Substitutions in a minibinder against a bacterial DUF1893 protein

The target is a bacterial DUF1893 domain-containing protein, and the sequence used here may be just one domain of it. The site combines a helical face near the N-terminus with a neighbouring stretch of beta sheet and the adjoining loops.

Target sequence: MRDANLTGHLFHYFLASKDDLRVYRGTKLIFSSKDSGLAPLVDYVIKFAPATGEVLVFDRVVGNAAALLLKLALCTEVWSSLGSERAAQTLSNFGIGYHFVSEVPYILNRQSSDICPFEKLSMGKTADEFYETIKALH

Starting minibinder, 73 residues: MSRRGDRRLSLVRDLEPSRDGRSWLAIVILEYRDGDPASIEAAQVRFRTRRAAERYLERMRRKAEAQQALLSR

Folding the sequences together gives this model.
């Protein structure tokens, strides 16, 4: 039902850690990474998604690129420190629950001069199309 | 010799009433900090009384202490 006490506690525990990504099946942590960016989530999808079933994900930053990969990860719910409005729309379209502490229109590059290259690359693509593109670059 | 400040296990415990006020939720997160990604165990367990939830949390605290003693060897 809507009793999310444990999920919220796990999220705050994640925020207090040095990890940038955590993946839970039920109440058990099955994957984690301290590496930033999309690479850890790509690694998870490549290595585990066909076999692991539905998961809860904690991430620091969720843009549209991450949202597409979360579909392939069989994510049912994602919590993050920062999310984009585009990611929220994409997650909703996939029926993936989400909780963002802060929400911005777009995920920007490091210089804050333009939209993040992976955000741009993800636009207008299906999850499978984006995954094939990012896997080739990985 | 003694490693009192060298903790490899972390336990978070919390106790909350349910939204309808008819039960108590015991929440635990147990982490083994030795680098294994499968090192976190978590649970939310419902009890009819506060005292039952408190007894569960105390059992979990004792479990964590016992496991910490083994890890300190």
């Amino acid at each position: 039902m809507r009793d999310a006490n444990l999920t919220g506690h796990l999220f705050h525990y994640f925020l207090a850690s040095k990890d940038d990504l955590r993946v839970y099946r039920g109440t058990k942590l099955i994957f984690s990474s301290k590496d930033s960016g999309l690479a850890p989530l790509v690694d998870y999808v490549i290595k585990f998604a066909p076999a692991t079933g539905e998961v809860l994900v904690f991430d620091r930053v969720v843009g549209n690129a991450a949202a597409l990969l979360l579909k392939l990860a069989l994510c049912t719910e994602v919590w993050s420190s920062l999310g984009s409005e585009r990611a929220a729309q994409t997650l909703s379209n996939f029926g993936i629950g989400y909780h963002f502490v802060s929400e911005v229109p777009y995920i920007l590059n490091r210089q804050s001069s333009d939209i993040c290259p992976f955000e741009k690359l993800s636009m207008g693509k299906t999850a499978d199309e984006f995954y094939e593109t990012i896997k080739a670059l990985h | 010799m003694s490693r009192r400040g060298d903790r490899r296990l972390s336990l978070v415990r919390d106790l909350e009433p349910s939204r309808d006020g008819r039960s108590w939720l015991a929440i635990v997160i147990l982490e083994y900090r030795d680098g294994d990604p499968a090192s976190i165990e978590a649970a939310q367990v419902r009890f009819r009384t506060r005292r039952a939830a408190e007894r569960y949390l105390e059992r979990m605290r004792r479990k964590a202490e016992a496991q910490q003693a083994l890890l300190s060897r």

The binder presents three strands. Val12, Asp14 and Glu16 on the first, and Ile27, Ile29 and Glu31 on the second, lie against the target helix, mainly around His9 and Tyr13. On the third, Ile40, Ala42, Gln44 and Arg46 meet target residues that include Asp3, Leu6, Tyr24, Thr27 and Leu29.

All structures and binding effects here are computed predictions, with no experimental measurement behind them. Each variant is made from, and compared with, the best design so far, the incumbent.

1. Threonine goes in place of Val28, a residue on the binder's second strand with no steady target contact. The modelled interaction gets stronger, and this variant becomes the incumbent. Thr28 makes no lasting contact either, so the contacts do not explain the gain.

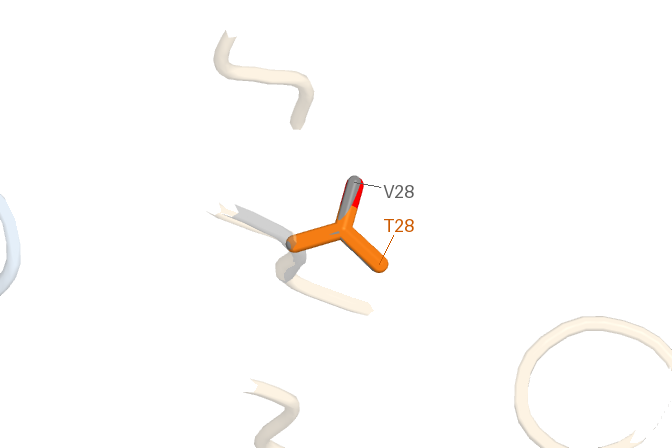
Threonine in place of Val28, with the old side chain gray and the new one orange; target residues, blue in the close-ups, are too distant to be drawn here. Only one of the repeated predictions is pictured each time, with dashes for its possible hydrogen bonds; the text follows the consensus of the predictions, so the two can differ.

2. Leucine in place of Asp20 alters a binder loop position that does not engage the target. The substitution is expected to reduce affinity sharply and is dropped. The binder can no longer be placed reliably on the target. Aspartate often stabilizes turns, so the cost may lie in the loop's own shape.

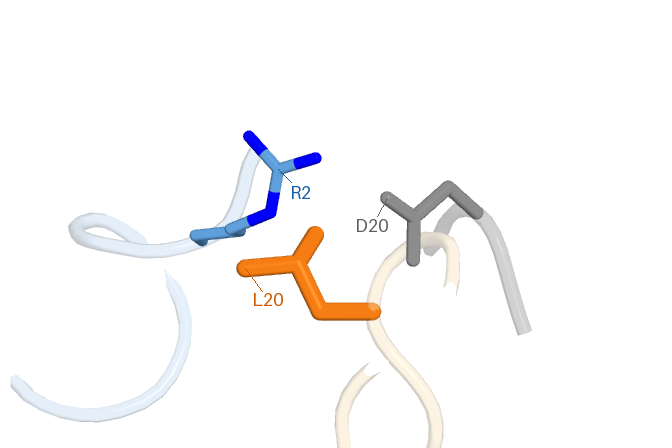
Leucine in place of Asp20, laid onto the earlier design's pose, with target Arg2.

3. This variant has methionine in place of Arg19, a loop residue with no steady contact, and glutamine in place of Ile40, which rests against target Tyr13 and Leu29. The modelled interaction gets weaker, and neither is kept. No dependable pose emerges. A polar amide would plausibly suit that hydrophobic patch poorly, but the two effects cannot be separated.

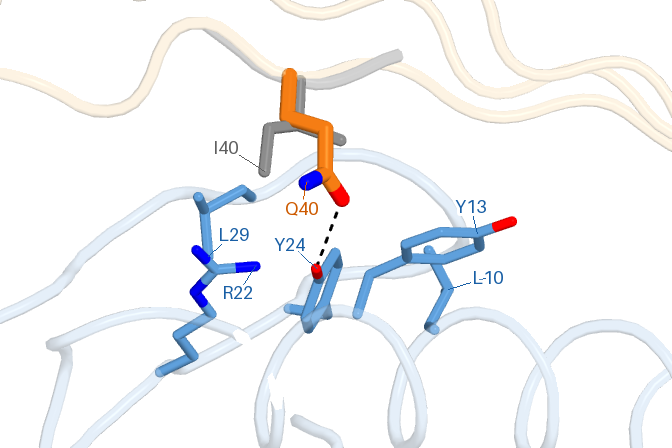
Glutamine in place of Ile40, with target Leu10, Tyr13, Arg22, Tyr24 and Leu29.

4. On the third strand, glycine goes in place of Ala42, whose backbone hydrogen-bonds to target Thr27. This is expected to enhance affinity greatly, and Gly42 joins Thr28 in the incumbent. Glycine keeps that bond and also pairs backbone to backbone with Thr27, as alanine did in the starting design. Losing the methyl group probably lets the strand settle more closely against the target; in keeping with that, binder Ile40 now pairs with the backbone of target Leu29.

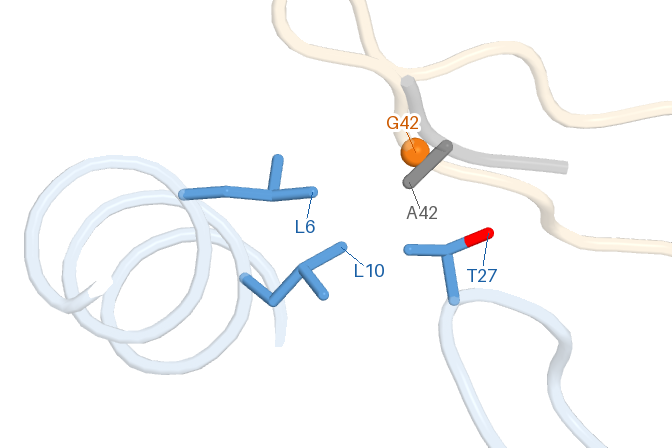
Glycine in place of Ala42, with target Leu6, Leu10 and Thr27.

5. Alanine in place of Glu16 is combined with leucine in place of Ile40. The glutamate hydrogen-bonds to target His9, while the isoleucine sits against target Tyr13, Tyr24 and Leu29. The modelled interaction gets much weaker, so the incumbent stands. With no trustworthy pose, the cause could be the lost hydrogen bond, leucine's different branching, or both.

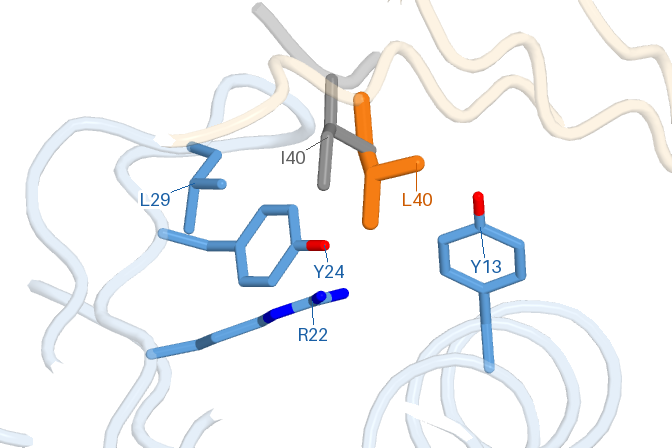
Leucine in place of Ile40, with target Tyr13, Arg22, Tyr24 and Leu29.

6. Phenylalanine goes in place of Arg33, a second-strand residue that only grazes target Tyr13. Predicted affinity is about the same, and the arginine stays. The ring finds no steady partner, which suggests that this position offers little hydrophobic packing.

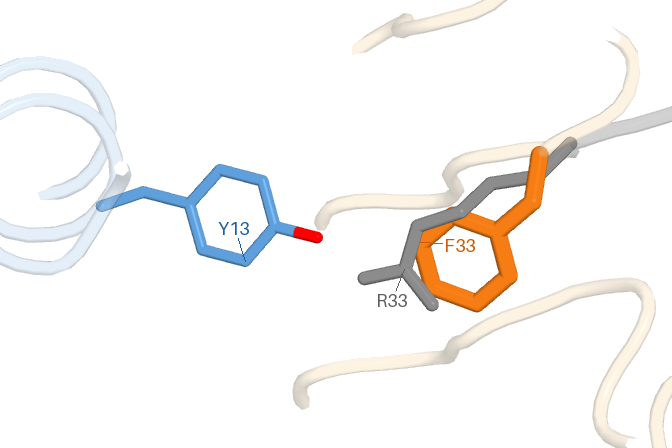
Phenylalanine in place of Arg33, with target Tyr13.

7. Arginine in place of Pro37 changes a loop residue that brushes target Ser32. The modelled interaction is essentially unchanged, and the variant is not carried forward. Arg37 has no lasting contact, while binder Arg33 now lies near the similarly charged target Arg22. Position 37 seems too peripheral to matter much.

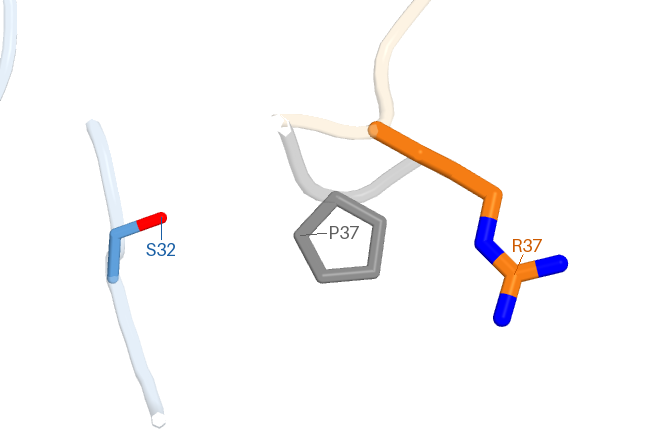
Arginine in place of Pro37, with target Ser32.

8. Tryptophan goes in place of Ile40, which nestles against target Tyr13, Tyr24 and Leu29 and pairs with the Leu29 backbone. A large loss of affinity is predicted, and isoleucine is retained. The complex has no well-defined arrangement. The indole is probably too bulky to fit there while the backbones stay paired.

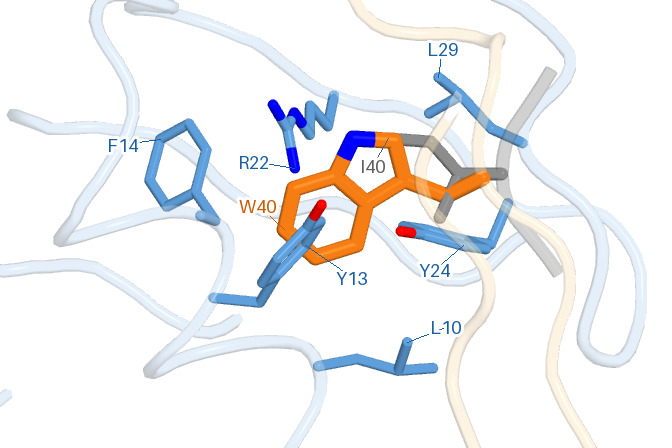
Tryptophan in place of Ile40, laid onto the earlier design's pose, with target Leu10, Tyr13, Phe14, Arg22, Tyr24 and Leu29.

9. Asparagine in place of Ile29 alters the second-strand side chain that covers His9, Leu10 and Tyr13 of the target helix. The modelled interaction gets far weaker, and the incumbent holds. The binder adopts a different pose, in which Asn29 has no steady contact. A small polar amide apparently cannot replace the hydrophobic surface that seats this strand on the helix.

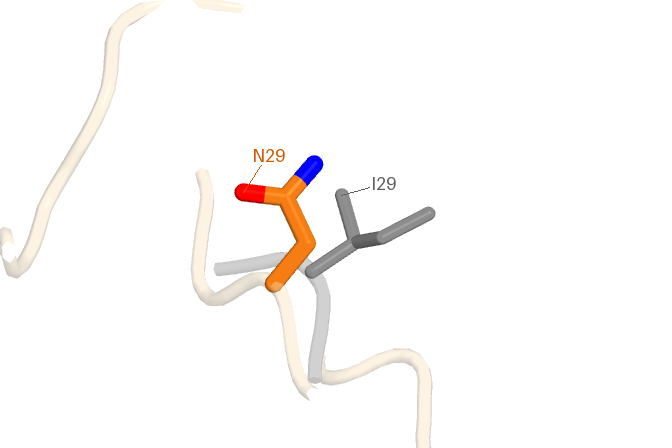
Asparagine in place of Ile29, with the old binder laid onto the new pose and no target residue near enough to draw.

10. Arginine goes in place of Leu25, a second-strand residue without a persistent target contact. This is expected to reduce affinity severely and is discarded. No reliable pose is found, and no lost contact accounts for the result. The leucine may support the binder's own fold in a way that a long, charged side chain cannot.

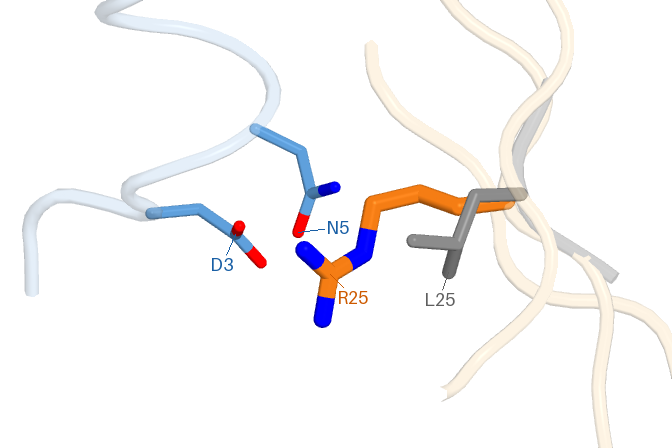
Arginine in place of Leu25, laid onto the earlier design's pose, with target Asp3 and Asn5.

11. Asparagine goes in place of Glu31, which both hydrogen-bonds to target Tyr13 and lies against it. The modelled interaction becomes much weaker, so Glu31 remains. The binder's placement is now uncertain. Shorter and uncharged, asparagine probably cannot reach the tyrosine as well or accept as good a hydrogen bond.

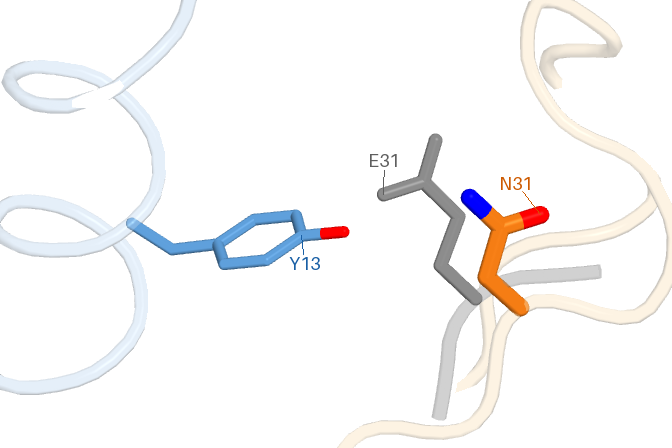
Asparagine in place of Glu31, with target Tyr13.

12. Lysine in place of Ile40 changes the side chain facing target Tyr13, Tyr24 and Leu29. Predicted affinity falls steeply, and the variant is set aside. It yields no convincing pose. Lysine would bring a charge into a largely hydrophobic patch and give up the beta branching that favors a strand, either of which could contribute.

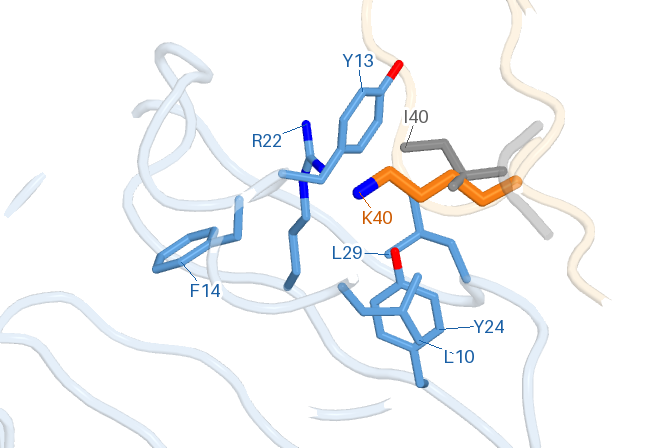
Lysine in place of Ile40, laid onto the earlier design's pose, with target Leu10, Tyr13, Phe14, Arg22, Tyr24 and Leu29.

13. On the second strand, histidine goes in place of Ile27, which leans on target His9. The modelled interaction gets much weaker, leaving the incumbent as it is. The new contacts cannot be assigned with confidence. A flat, polar ring is likely a poor replacement for the compact aliphatic surface against His9.

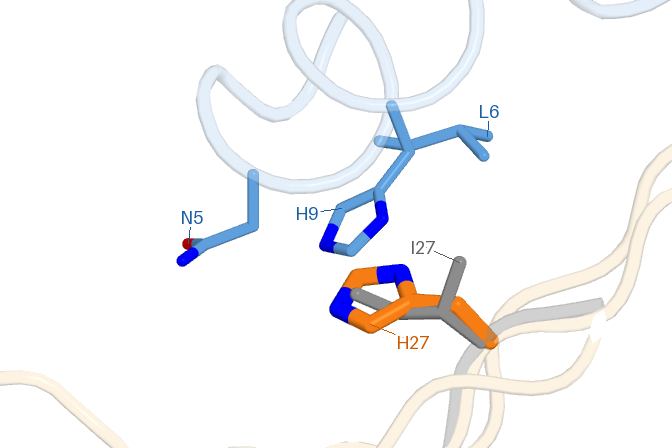
Histidine in place of Ile27, laid onto the earlier design's pose, with target Asn5, Leu6 and His9.

14. Tryptophan goes in place of Thr28, which in the incumbent makes only glancing contact with target Leu6. The substitution is expected to reduce affinity greatly, and threonine is kept. No settled pose results. So marginal a contact hardly explains the loss; the large ring may instead disturb the binder's own packing.

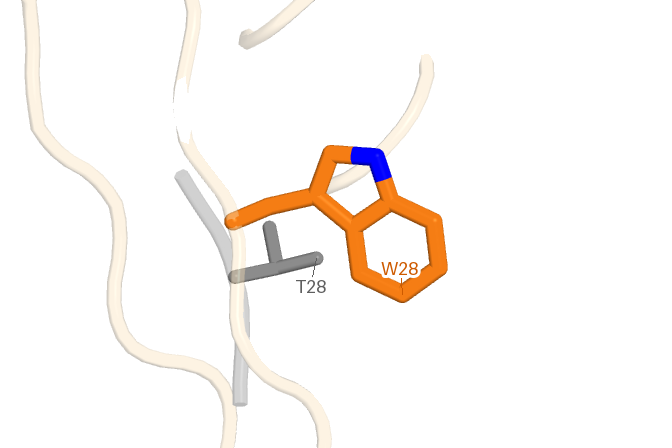
Tryptophan in place of Thr28, with no target residue near enough to draw.

15. Phenylalanine in place of Leu25 comes with glycine in place of Glu31. The leucine has no steady target partner, whereas the glutamate touches and hydrogen-bonds to target Tyr13. The modelled interaction is far weaker, and both are dropped. The pose is unresolved. Losing the Tyr13 contact is a plausible cause, as in variant 11, but position 25 has also been sensitive on its own.

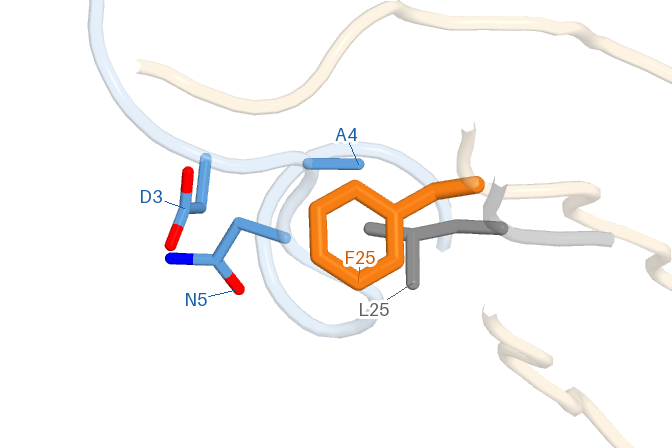
Phenylalanine in place of Leu25, with target Asp3, Ala4 and Asn5.

16. This variant carries histidine in place of Glu31 and phenylalanine in place of Ile40. Both original residues meet target Tyr13, and Ile40 also contacts target Tyr24 and Leu29. The pair is expected to reduce affinity by a wide margin and is not adopted. No clear binding arrangement emerges. Two new rings may crowd Tyr13, though neither can be blamed individually.

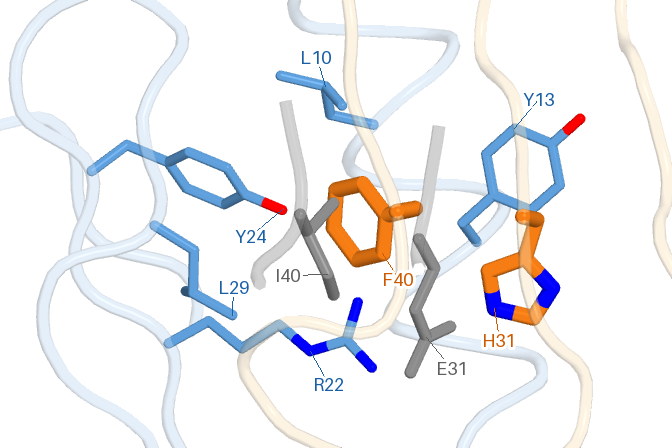
Phenylalanine in place of Ile40 and histidine in place of Glu31, with target Leu10, Tyr13, Arg22, Tyr24 and Leu29.

17. Threonine in place of Ser10 accompanies glutamate in place of Gln44. The serine, on the first strand, skims target Tyr13, and the glutamine, on the third, hydrogen-bonds to the backbone of target Leu6. The modelled interaction gets stronger, and both enter the incumbent. Each new residue keeps its predecessor's contact. Elsewhere, binder Asp36 gains a salt bridge with target Lys34, although binder Arg33 comes near the like charges of target Arg22 and Lys34. Threonine may steady its strand, and glutamate may be the better hydrogen-bond acceptor, but neither is tested alone.

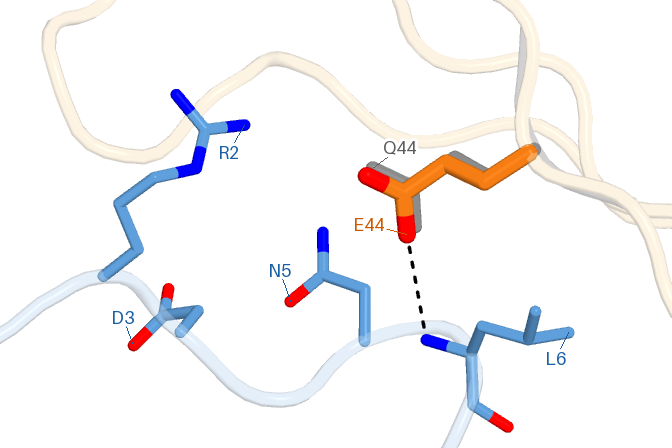
Glutamate in place of Gln44, with target Arg2, Asp3, Asn5 and Leu6.

The best design overall is variant 17, which differs from the start by Thr10, Thr28, Gly42 and Glu44. Its modelled interaction is much stronger than the starting design's, and its interface is predicted with confidence.

Final sequence: MSRRGDRRLTLVRDLEPSRDGRSWLAITILEYRDGDPASIEGAEVRFRTRRAAERYLERMRRKAEAQQALLSR

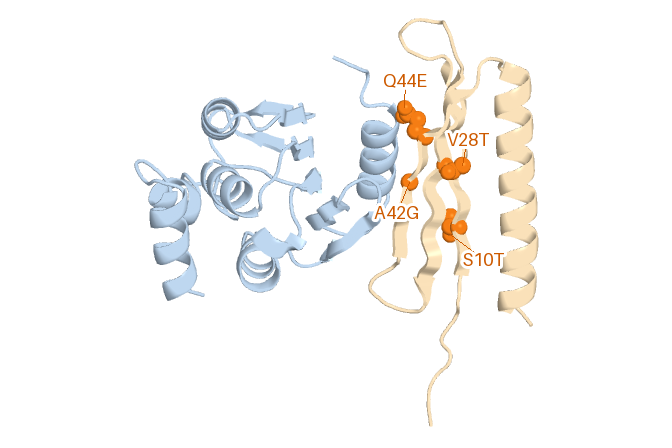
The whole final complex, with the target pale blue, the binder pale orange and the side chains that differ from the start as orange spheres.

Against this target, the predictions favor a binder sheet with branched aliphatic side chains at its centre. Binder Ile29 covers target His9, Leu10 and Tyr13, Ile27 meets target Asn5 and His9, and Ile40 fits against target Tyr13, Tyr24 and Leu29. Beside them, binder Glu31 supplies a long hydrogen-bond acceptor for Tyr13. On the first strand, Val12 rests on the same tyrosine, while Asp14 and Glu16 hydrogen-bond to target His9, though their individual contributions are not isolated.

Along the binder's third strand, the predictions favor backbone pairing with target Thr27 and Leu29, and glycine at position 42 gives the largest computed gain. Threonine is preferred at binder position 28, and Thr10 with Glu44 is favored as a pair. The substitutions tried at binder positions 33 and 37 make little difference.

The predictions disfavor polar replacements for the binder's central isoleucines, extra bulk or charge at position 40, and a shorter side chain at 31. They also disfavor leucine at 20, arginine at 25 and tryptophan at 28, so a binder residue that scarcely meets the target is not necessarily free to change.